# Substitutions in a nanobody designed against bacterial cytidine deaminase

Target, a bacterial cytidine deaminase: MTQSEYTTAEQLPPAWHDLLTAAIEARRNAHAPYSGFAVGAALRTDSGRILSGCNVENASLGLTVCAERVAIWKAISEGEHAFEALVVVSASGATPCGACRQVMSEFVEDMPILVADTTGRGWMTSLKALFPHPFIDLTRRGGISAHE

Starting nanobody (VHH): DVQLVESGGGLVQPGGSLRLSCAASGRTLSLLSNGWFRQAPGKAREFVVAIGFNNETKDAVSLEGRFTISRDNAKNTVYLQINSLRPEDTAVYYCASNIASYNDIPVDEDDYDYWGQGTLVTVSS

Co-folded model of the target and the binder:
């Protein structure tokens, strides 16, 4: 996958600025004693709300929860359903992990995702670009052939 | 899902101006790329102008800068300003939106995920 150019915070409309700001602030609360890798995320829903989260590691590493999933689960538990956009922030500008991509895919077919570092540089991608063939609920639509 | 409804079409004289509107529901347009296409009678649908996530715009060079896109975020609406109208501008004009994965502004109709029903602009000859 080829990216054509980076985006800076100055080039973003206010809606993306608000998401980036929320993600940066959430990152400050990360609990990452095992990796030292702090991540923040912010999710915008169709109601206009922004729900943010940070990664929360556990000594049993398989229980670690990524920032994106904290934000998503917070949104769902507060009654928000339709996702419009997500920002994820870390020192390296890492993309969402596969588990986070699958969790996103439960609630939206596609959405824009801004992947940013802590210096304010980022690049735009989308859920479908990152995860084109998610595992879907085959029982909801009458089988595989109905989904083609 | 994005639902797009165009309005503002009609009959205009050559040399005139017209502003088309595209009202959106279901998603916030300023988080997406938005574009305008047109289809003249008997011709393929063609790209007119688009605006990306970062508010940069791209227009079809052949249209000589006569077509300008803008957004009103408060109204969740995209506009097409058409100036110096010519009879060859007669077409159905379509609003479209794309969940773009990069900063590039898409110019191919196959890159656009959501479409309006179109509004007819007729320029008298």
């Amino acid at each position: 996958m080829t990216q054509s150019e980076y985006t800076t915070a100055e080039q973003l409309p206010p809606a993306w600025h608000d998401l980036l700001t929320a993600a940066i602030e959430a990152r400050r609360n990360a609990h990452a004693p095992y990796s030292g890798f702090a991540v923040g995320a912010a999710l915008r829903t169709d109601s206009g709300r922004i729900l943010s989260g940070c990664n929360v590691e556990n000594a049993s590493l398989g229980l670690t929860v990524c920032a994106e999933r904290v934000a998503i689960w917070k949104a769902i538990s507060e009654g928000e359903h339709a996702f419009e956009a997500l920002v994820v922030v870390s020192a390296s500008g890492a993309t969402p992990c596969g588990a986070c991509r699958q969790v996103m895919s439960e609630f939206v077919e596609d959405m824009p995702i801004l992947v940013a570092d802590t210096t304010g540089r980022g690049w735009m991608t989308s859920l479908k670009a990152l995860f084109p063939h998610p595992f879907i609920d085959l029982t909801r639509r009458g089988g595989i052939s109905a989904h083609e | 899902d994005v639902q797009l409804v165009e309005s503002g079409g009609g009959l205009v004289q050559p040399g005139g101006s017209l502003r088309l509107s595209c009202a959106a529901s279901g998603r916030t347009l300023s988080l997406l790329s938005n574009g305008w296409f047109r289809q003249a009678p008997g011709k393929a649908r063609e790209f007119v102008v688009a605006i990306g996530f970062n508010n940069e715009t791209k227009d079809a060079v052949s249209l000589e800068g006569r077509f300008t896109i803008s957004r009103d975020n408060a109204k969740n609406t995209v506009y097409l300003q058409i100036n110096s109208l010519r009879p060859e501008d007669t077409a159905v004009y379509y609003c479209a939106s794309n969940i773009a994965s990069y900063n590039d502004i898409p110019v191919d109709e196959d890159d656009y995920d959501y479409w309006g029903q179109g509004t007819l602009v007729t320029v008298s000859s």

The site spans the target's N-terminal segment, a helix bearing Ala15 and Trp16, and a surface that includes Glu84, Ala85, Asp110 to Pro112, and Met124. The binder approaches it with all three complementarity-determining loops (CDR1 to CDR3). Numbering is sequential along each chain rather than by an antibody scheme, and substitutions always refer to the binder.

All structures are computed, and every binding outcome is a prediction from a modeled interface rather than a measurement. Each design is made from and compared with the working design, the best so far, which is initially the starting nanobody.

(1) For the p.Leu31Gly + p.Leu32Arg + p.Ser101Arg design, predicted affinity declines sharply. In CDR1, Leu31 originally rests against target Ala15, Trp16, Glu84 and Ala85, and Leu32 against target Pro112. Ser101 in CDR3 only grazes the target. The variant cannot be placed reliably. Removing a nonpolar anchor while adding bulky charges is a plausible cause, but the individual effects are unresolved.

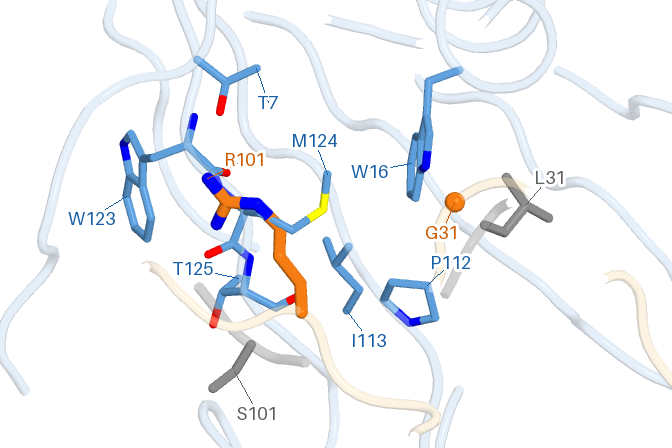
Substitutions p.Leu31Gly and p.Ser101Arg laid onto the earlier pose near target Trp16, Pro112 and Met124, with old side chains gray, new ones orange and target residues blue. Dashes in these pictures mark polar contacts in a single prediction; the description keeps to bonds found in a majority of the models.

(2) The p.Ser101His + p.Asn103Val + p.Asp104Thr design is predicted to bind less avidly than the working design. Before the change, binder Asn103 hydrogen-bonds to target Thr7 and the Glu5 backbone, and binder Asp104 to target Ser4. Valine cannot make side-chain hydrogen bonds, so this polar attachment may suffer, although no dependable model of the complex confirms it.

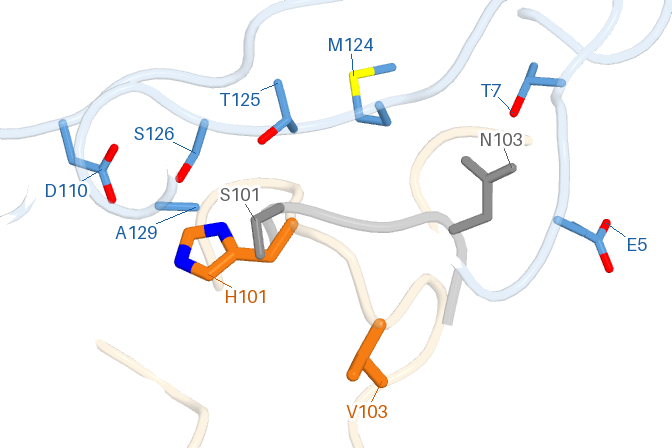
Substitutions p.Asn103Val and p.Ser101His laid onto the earlier pose near target Glu5, Thr7 and Met124.

(3) Substitution p.Asn55Arg is predicted to render the binder less potent at binding the target. Asn55 in CDR2 makes only glancing contact with target Pro13, and the position of the arginine variant is uncertain. So marginal a contact does not explain the loss.

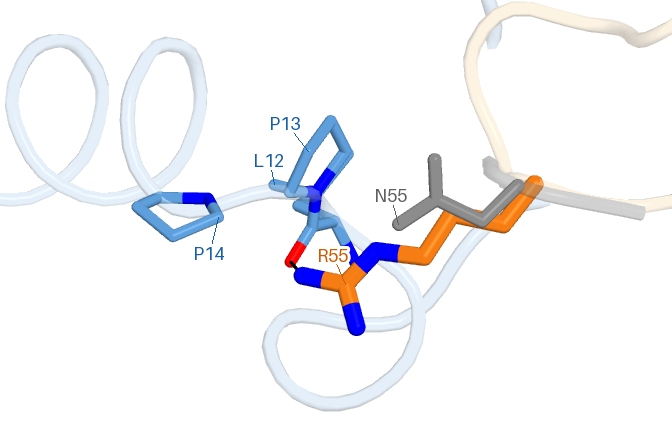
Substitution p.Asn55Arg beside target Leu12, Pro13 and Pro14.

(4) In the p.Phe53Leu + p.Ser101Leu + p.Asp104His design, the modeled interaction is greatly weakened. The changes remove the CDR2 aromatic ring that lies against target Met124, enlarge the peripheral residue 101, and replace the aspartate bonded to target Ser4. No trustworthy binding arrangement emerges, and any of these changes could contribute.

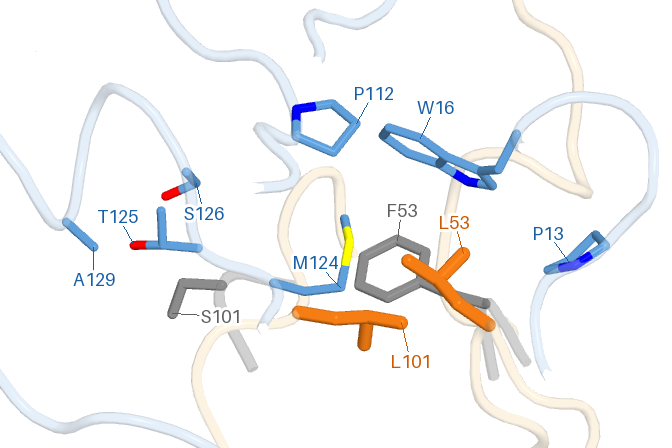
Substitutions p.Phe53Leu and p.Ser101Leu near target Trp16, Met124 and Ala129.

(5) Substitution p.Leu32Phe is expected to weaken the complex substantially. Leu32 sits against target Pro112, whereas the phenylalanine variant has no well-defined position on the target. Both side chains are hydrophobic, which suggests that the larger, rigid ring is a poor fit in size or shape.

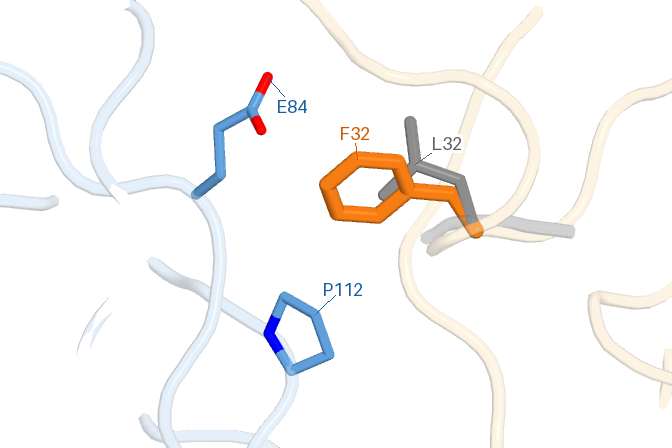
Substitution p.Leu32Phe near target Glu84 and Pro112.

(6) Substitution p.Tyr102Ser is expected to improve binding greatly. Tyr102 in CDR3 leans on target Gln3, near the chain terminus. Ser102 instead forms a backbone-to-backbone hydrogen bond with target Met124, while binder Asp104 takes up contact with Gln3. Because the new bond uses main-chain atoms, the likely explanation is that removing the ring lets the loop settle against the target strand. This becomes the working design.

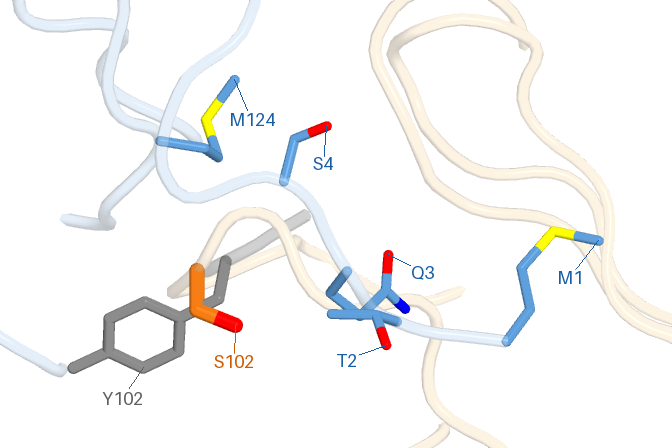
Substitution p.Tyr102Ser with target Met1 to Ser4 and Met124.

(7) For the p.Phe53Val design, computed affinity falls steeply. In the working design, Phe53 spans target Thr7, Leu12, Trp16 and Met124, whereas valine reaches only Met124. This largely nonpolar patch appears to need a side chain long and broad enough to connect the N-terminal region with the strand.

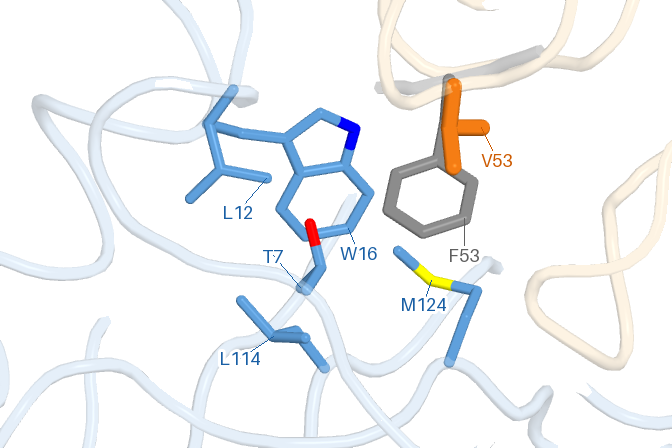
Substitution p.Phe53Val among target Thr7, Leu12, Trp16 and Met124.

(8) The p.Ser102Gly design is expected to bind less avidly than the working design. The backbone hydrogen bond with target Met124 survives, and binder Leu32 and Asn103 even gain contacts with target Pro112 and Ser4, respectively. The contacts therefore do not account for the decline. Glycine may make the loop more flexible and so more costly to order on binding.

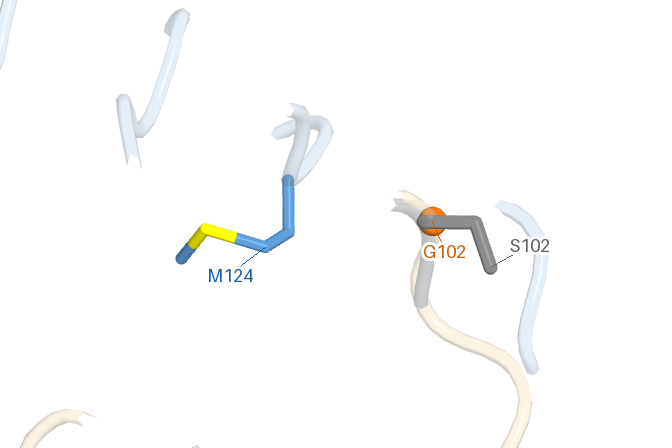
Substitution p.Ser102Gly beside target Met124.

(9) Substitution p.Ser101Thr is predicted to leave the binder about equally potent. Ser101 skims target Met124, Thr125, Ser126 and Ala129, and threonine, with its extra methyl group, makes firmer contact with Ala129. This small nonpolar contact apparently adds little, and the substitution is not retained.

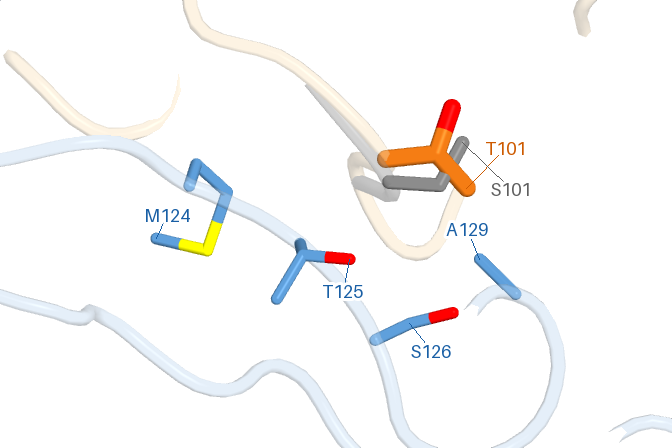
Substitution p.Ser101Thr near target Met124 to Ser126 and Ala129.

(10) In the p.Arg27Gly + p.Leu31Pro + p.Ser102Asp design, the predicted interaction is much weaker. In the working design, Arg27 hydrogen-bonds to the target Asp110 backbone, Leu31 adds a backbone bond with target Trp16 to its side-chain contacts, and Ser102 pairs with target Met124. Glycine has no side chain, proline constrains the backbone and lacks an amide hydrogen, and aspartate introduces charge. Each could be disruptive, but the modeled complex is too uncertain to show how.

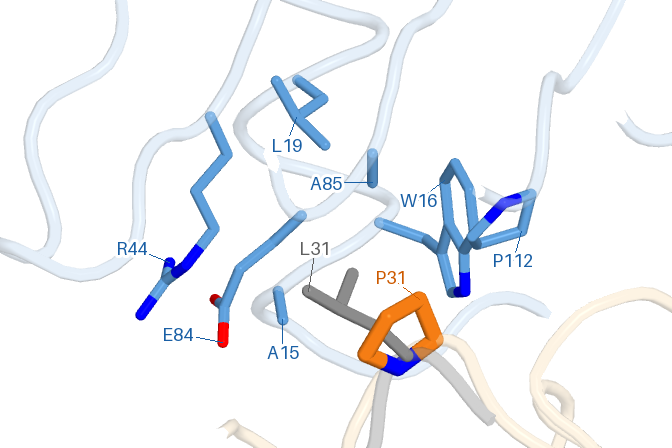
Substitution p.Leu31Pro laid onto the earlier pose near target Ala15, Trp16, Glu84 and Ala85.

(11) The combination p.Leu31Phe + p.Phe53Ile + p.Ile105Val is expected to weaken the complex. Phe31 keeps the leucine's side-chain partners and extends to target Leu19, Arg44 and Pro112, but the backbone bond to Trp16 now comes from binder Ser30. Ile53 retains target Leu12, Trp16 and Met124 but loses Thr7, and Val105 gives up a faint contact with target Gln3. Binder Asn54 gains contact with target Gln11, while the Ser102 bond to Met124 and the Asp104 contact with Gln3 disappear. The broader CDR1 contact seems not to offset the losses elsewhere.

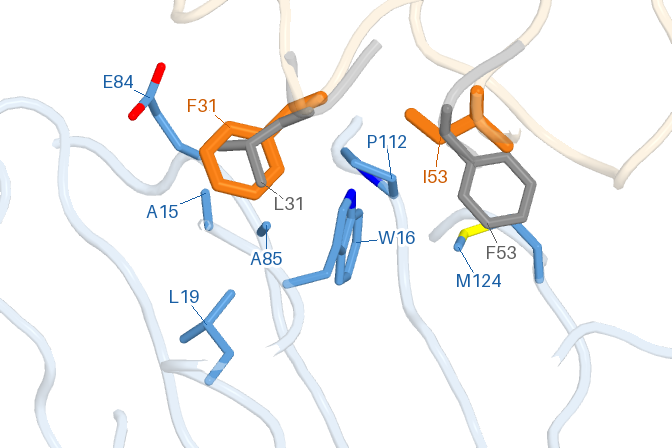
Substitutions p.Leu31Phe and p.Phe53Ile near target Trp16, Leu19, Pro112 and Met124.

(12) The combination p.Leu31Asn + p.Ile99Val + p.Ser101Phe is expected to weaken binding severely. It puts a polar amide where Leu31 meets target Ala15 and Trp16, shortens the CDR3 isoleucine that covers target Asp110, Met111 and Pro112, and adds a ring at position 101. Poorer hydrophobic packing is a reasonable inference, although the variant does not settle into a credible complex.

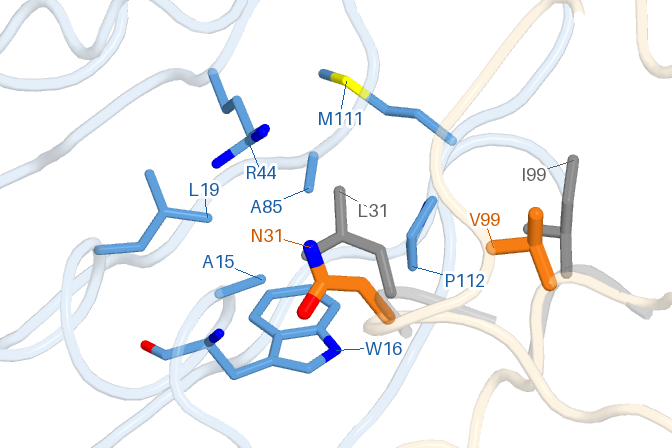
Substitutions p.Leu31Asn and p.Ile99Val laid onto the earlier pose near target Trp16, Met111 and Pro112.

(13) For the p.Arg27His + p.Thr28Gln + p.Ser101Tyr design, predicted affinity drops markedly. Arg27 normally reaches the target Asp110 backbone, and Thr28 bonds to target Glu84 through both backbone and side chain. The replacements are polar but differ in reach and geometry, and tyrosine adds bulk beside target Ala129. Without a reliable placement, these effects cannot be separated.

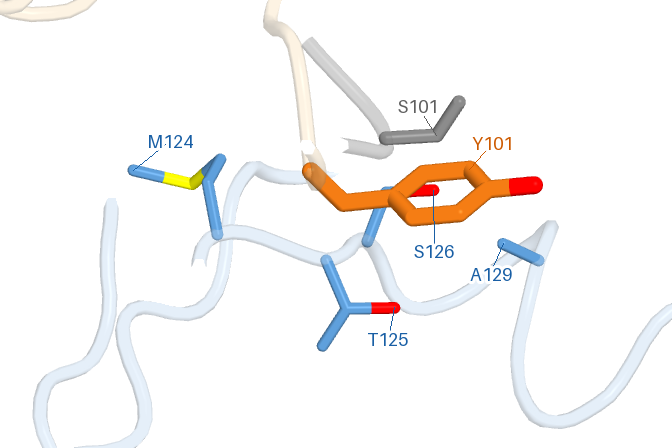
Substitution p.Ser101Tyr laid onto the earlier pose near target Met124 to Ser126 and Ala129.

(14) The p.Lys58Glu + p.Ala100Pro + p.Ile105Val design is predicted to bind more avidly than the working design. Ala100 in CDR3 only brushes the target, whereas Pro100 nestles against target Pro112 and Met124. Positions 58 and 105 lose their faint contacts with target Gln3, binder Asp104 also leaves Gln3, and binder Asn54 gains a hydrogen bond to target Thr7. Proline may both fill nonpolar space and stiffen the loop, but its contribution is not isolated. All three substitutions enter the working design.

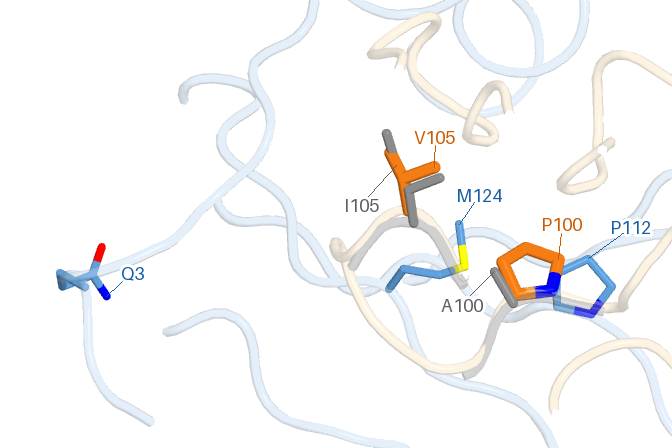
Substitutions p.Ala100Pro and p.Ile105Val with target Gln3, Pro112 and Met124.

(15) Substitution p.Ser101Ile leaves predicted binding potency essentially unchanged. Like threonine, isoleucine turns a light touch into closer contact with target Ala129. The position appears to tolerate branched side chains without benefiting from them, and serine is kept.

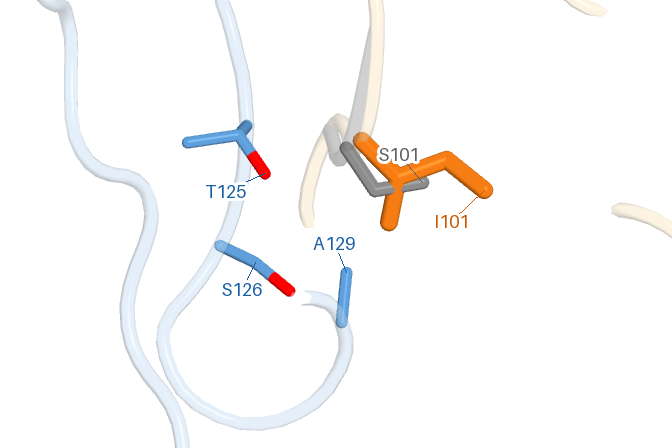
Substitution p.Ser101Ile near target Thr125, Ser126 and Ala129.

(16) In the p.Asn55Asp + p.Asn103Phe + p.Asp113Ser design, the modeled interaction is weakened. In the working design, Asn103 hydrogen-bonds to the backbone of target Gly122 and Met124. Phe103 replaces these bonds with packing against target Leu114, Gly122, Trp123 and Met124. Asp55 makes firmer contact with target Pro13, binder Ser101 gains contact with target Thr125, and binder position 113 has no persistent contact before or after. Meanwhile, binder Phe53 loses target Thr7 and Leu12, and binder Asn54 loses its bond to Thr7. The new contacts seem insufficient to repay these losses, and the working design is unchanged.

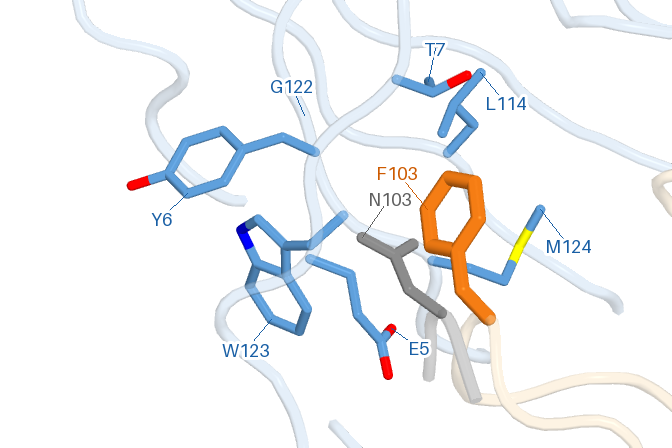
Substitution p.Asn103Phe near target Leu114, Gly122, Trp123 and Met124.

The best design overall is design 14, carrying p.Lys58Glu + p.Ala100Pro + p.Tyr102Ser + p.Ile105Val. It is predicted to bind far better than the starting nanobody, and its interface is modeled with confidence.

Final sequence: DVQLVESGGGLVQPGGSLRLSCAASGRTLSLLSNGWFRQAPGKAREFVVAIGFNNETEDAVSLEGRFTISRDNAKNTVYLQINSLRPEDTAVYYCASNIPSSNDVPVDEDDYDYWGQGTLVTVSS

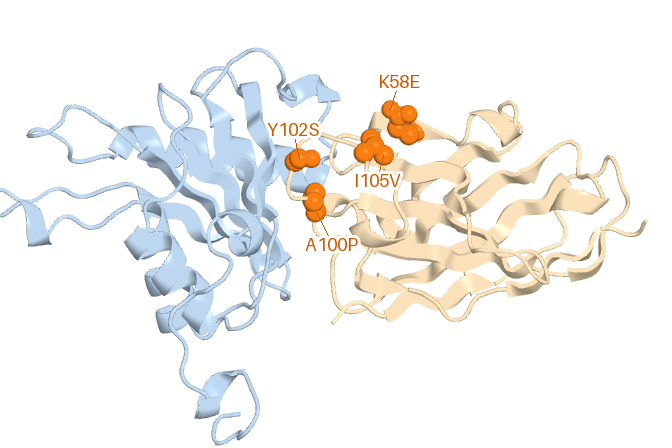
The whole final complex, with the target pale blue, the binder pale orange and side chains that differ from the start shown as orange spheres.

Against this target, the predictions favor a close-fitting hydrophobic center. Binder Leu31 covers target Ala15, Trp16 and Ala85, an aromatic Phe53 bridges target Leu12, Trp16 and Met124, and Ile99 and Pro100 lie against target Pro112. Around this center, they favor polar side chains that supply hydrogen bonds: binder Arg27 to the target Asp110 backbone, Thr28 to Glu84, Asn54 to Thr7, Glu56 to Gln11, and Asn103 to the backbone of Gly122 and Met124. At binder position 102, serine is preferred to both tyrosine and glycine, while position 101 accepts serine, threonine or isoleucine about equally.

The single substitutions argue against valine at binder position 53, phenylalanine at 32 and arginine at 55. With less certainty, the combined substitutions argue against replacing Leu31, putting very bulky residues at 101, or trading the hydrogen bonds of Asn103 for hydrophobic contact.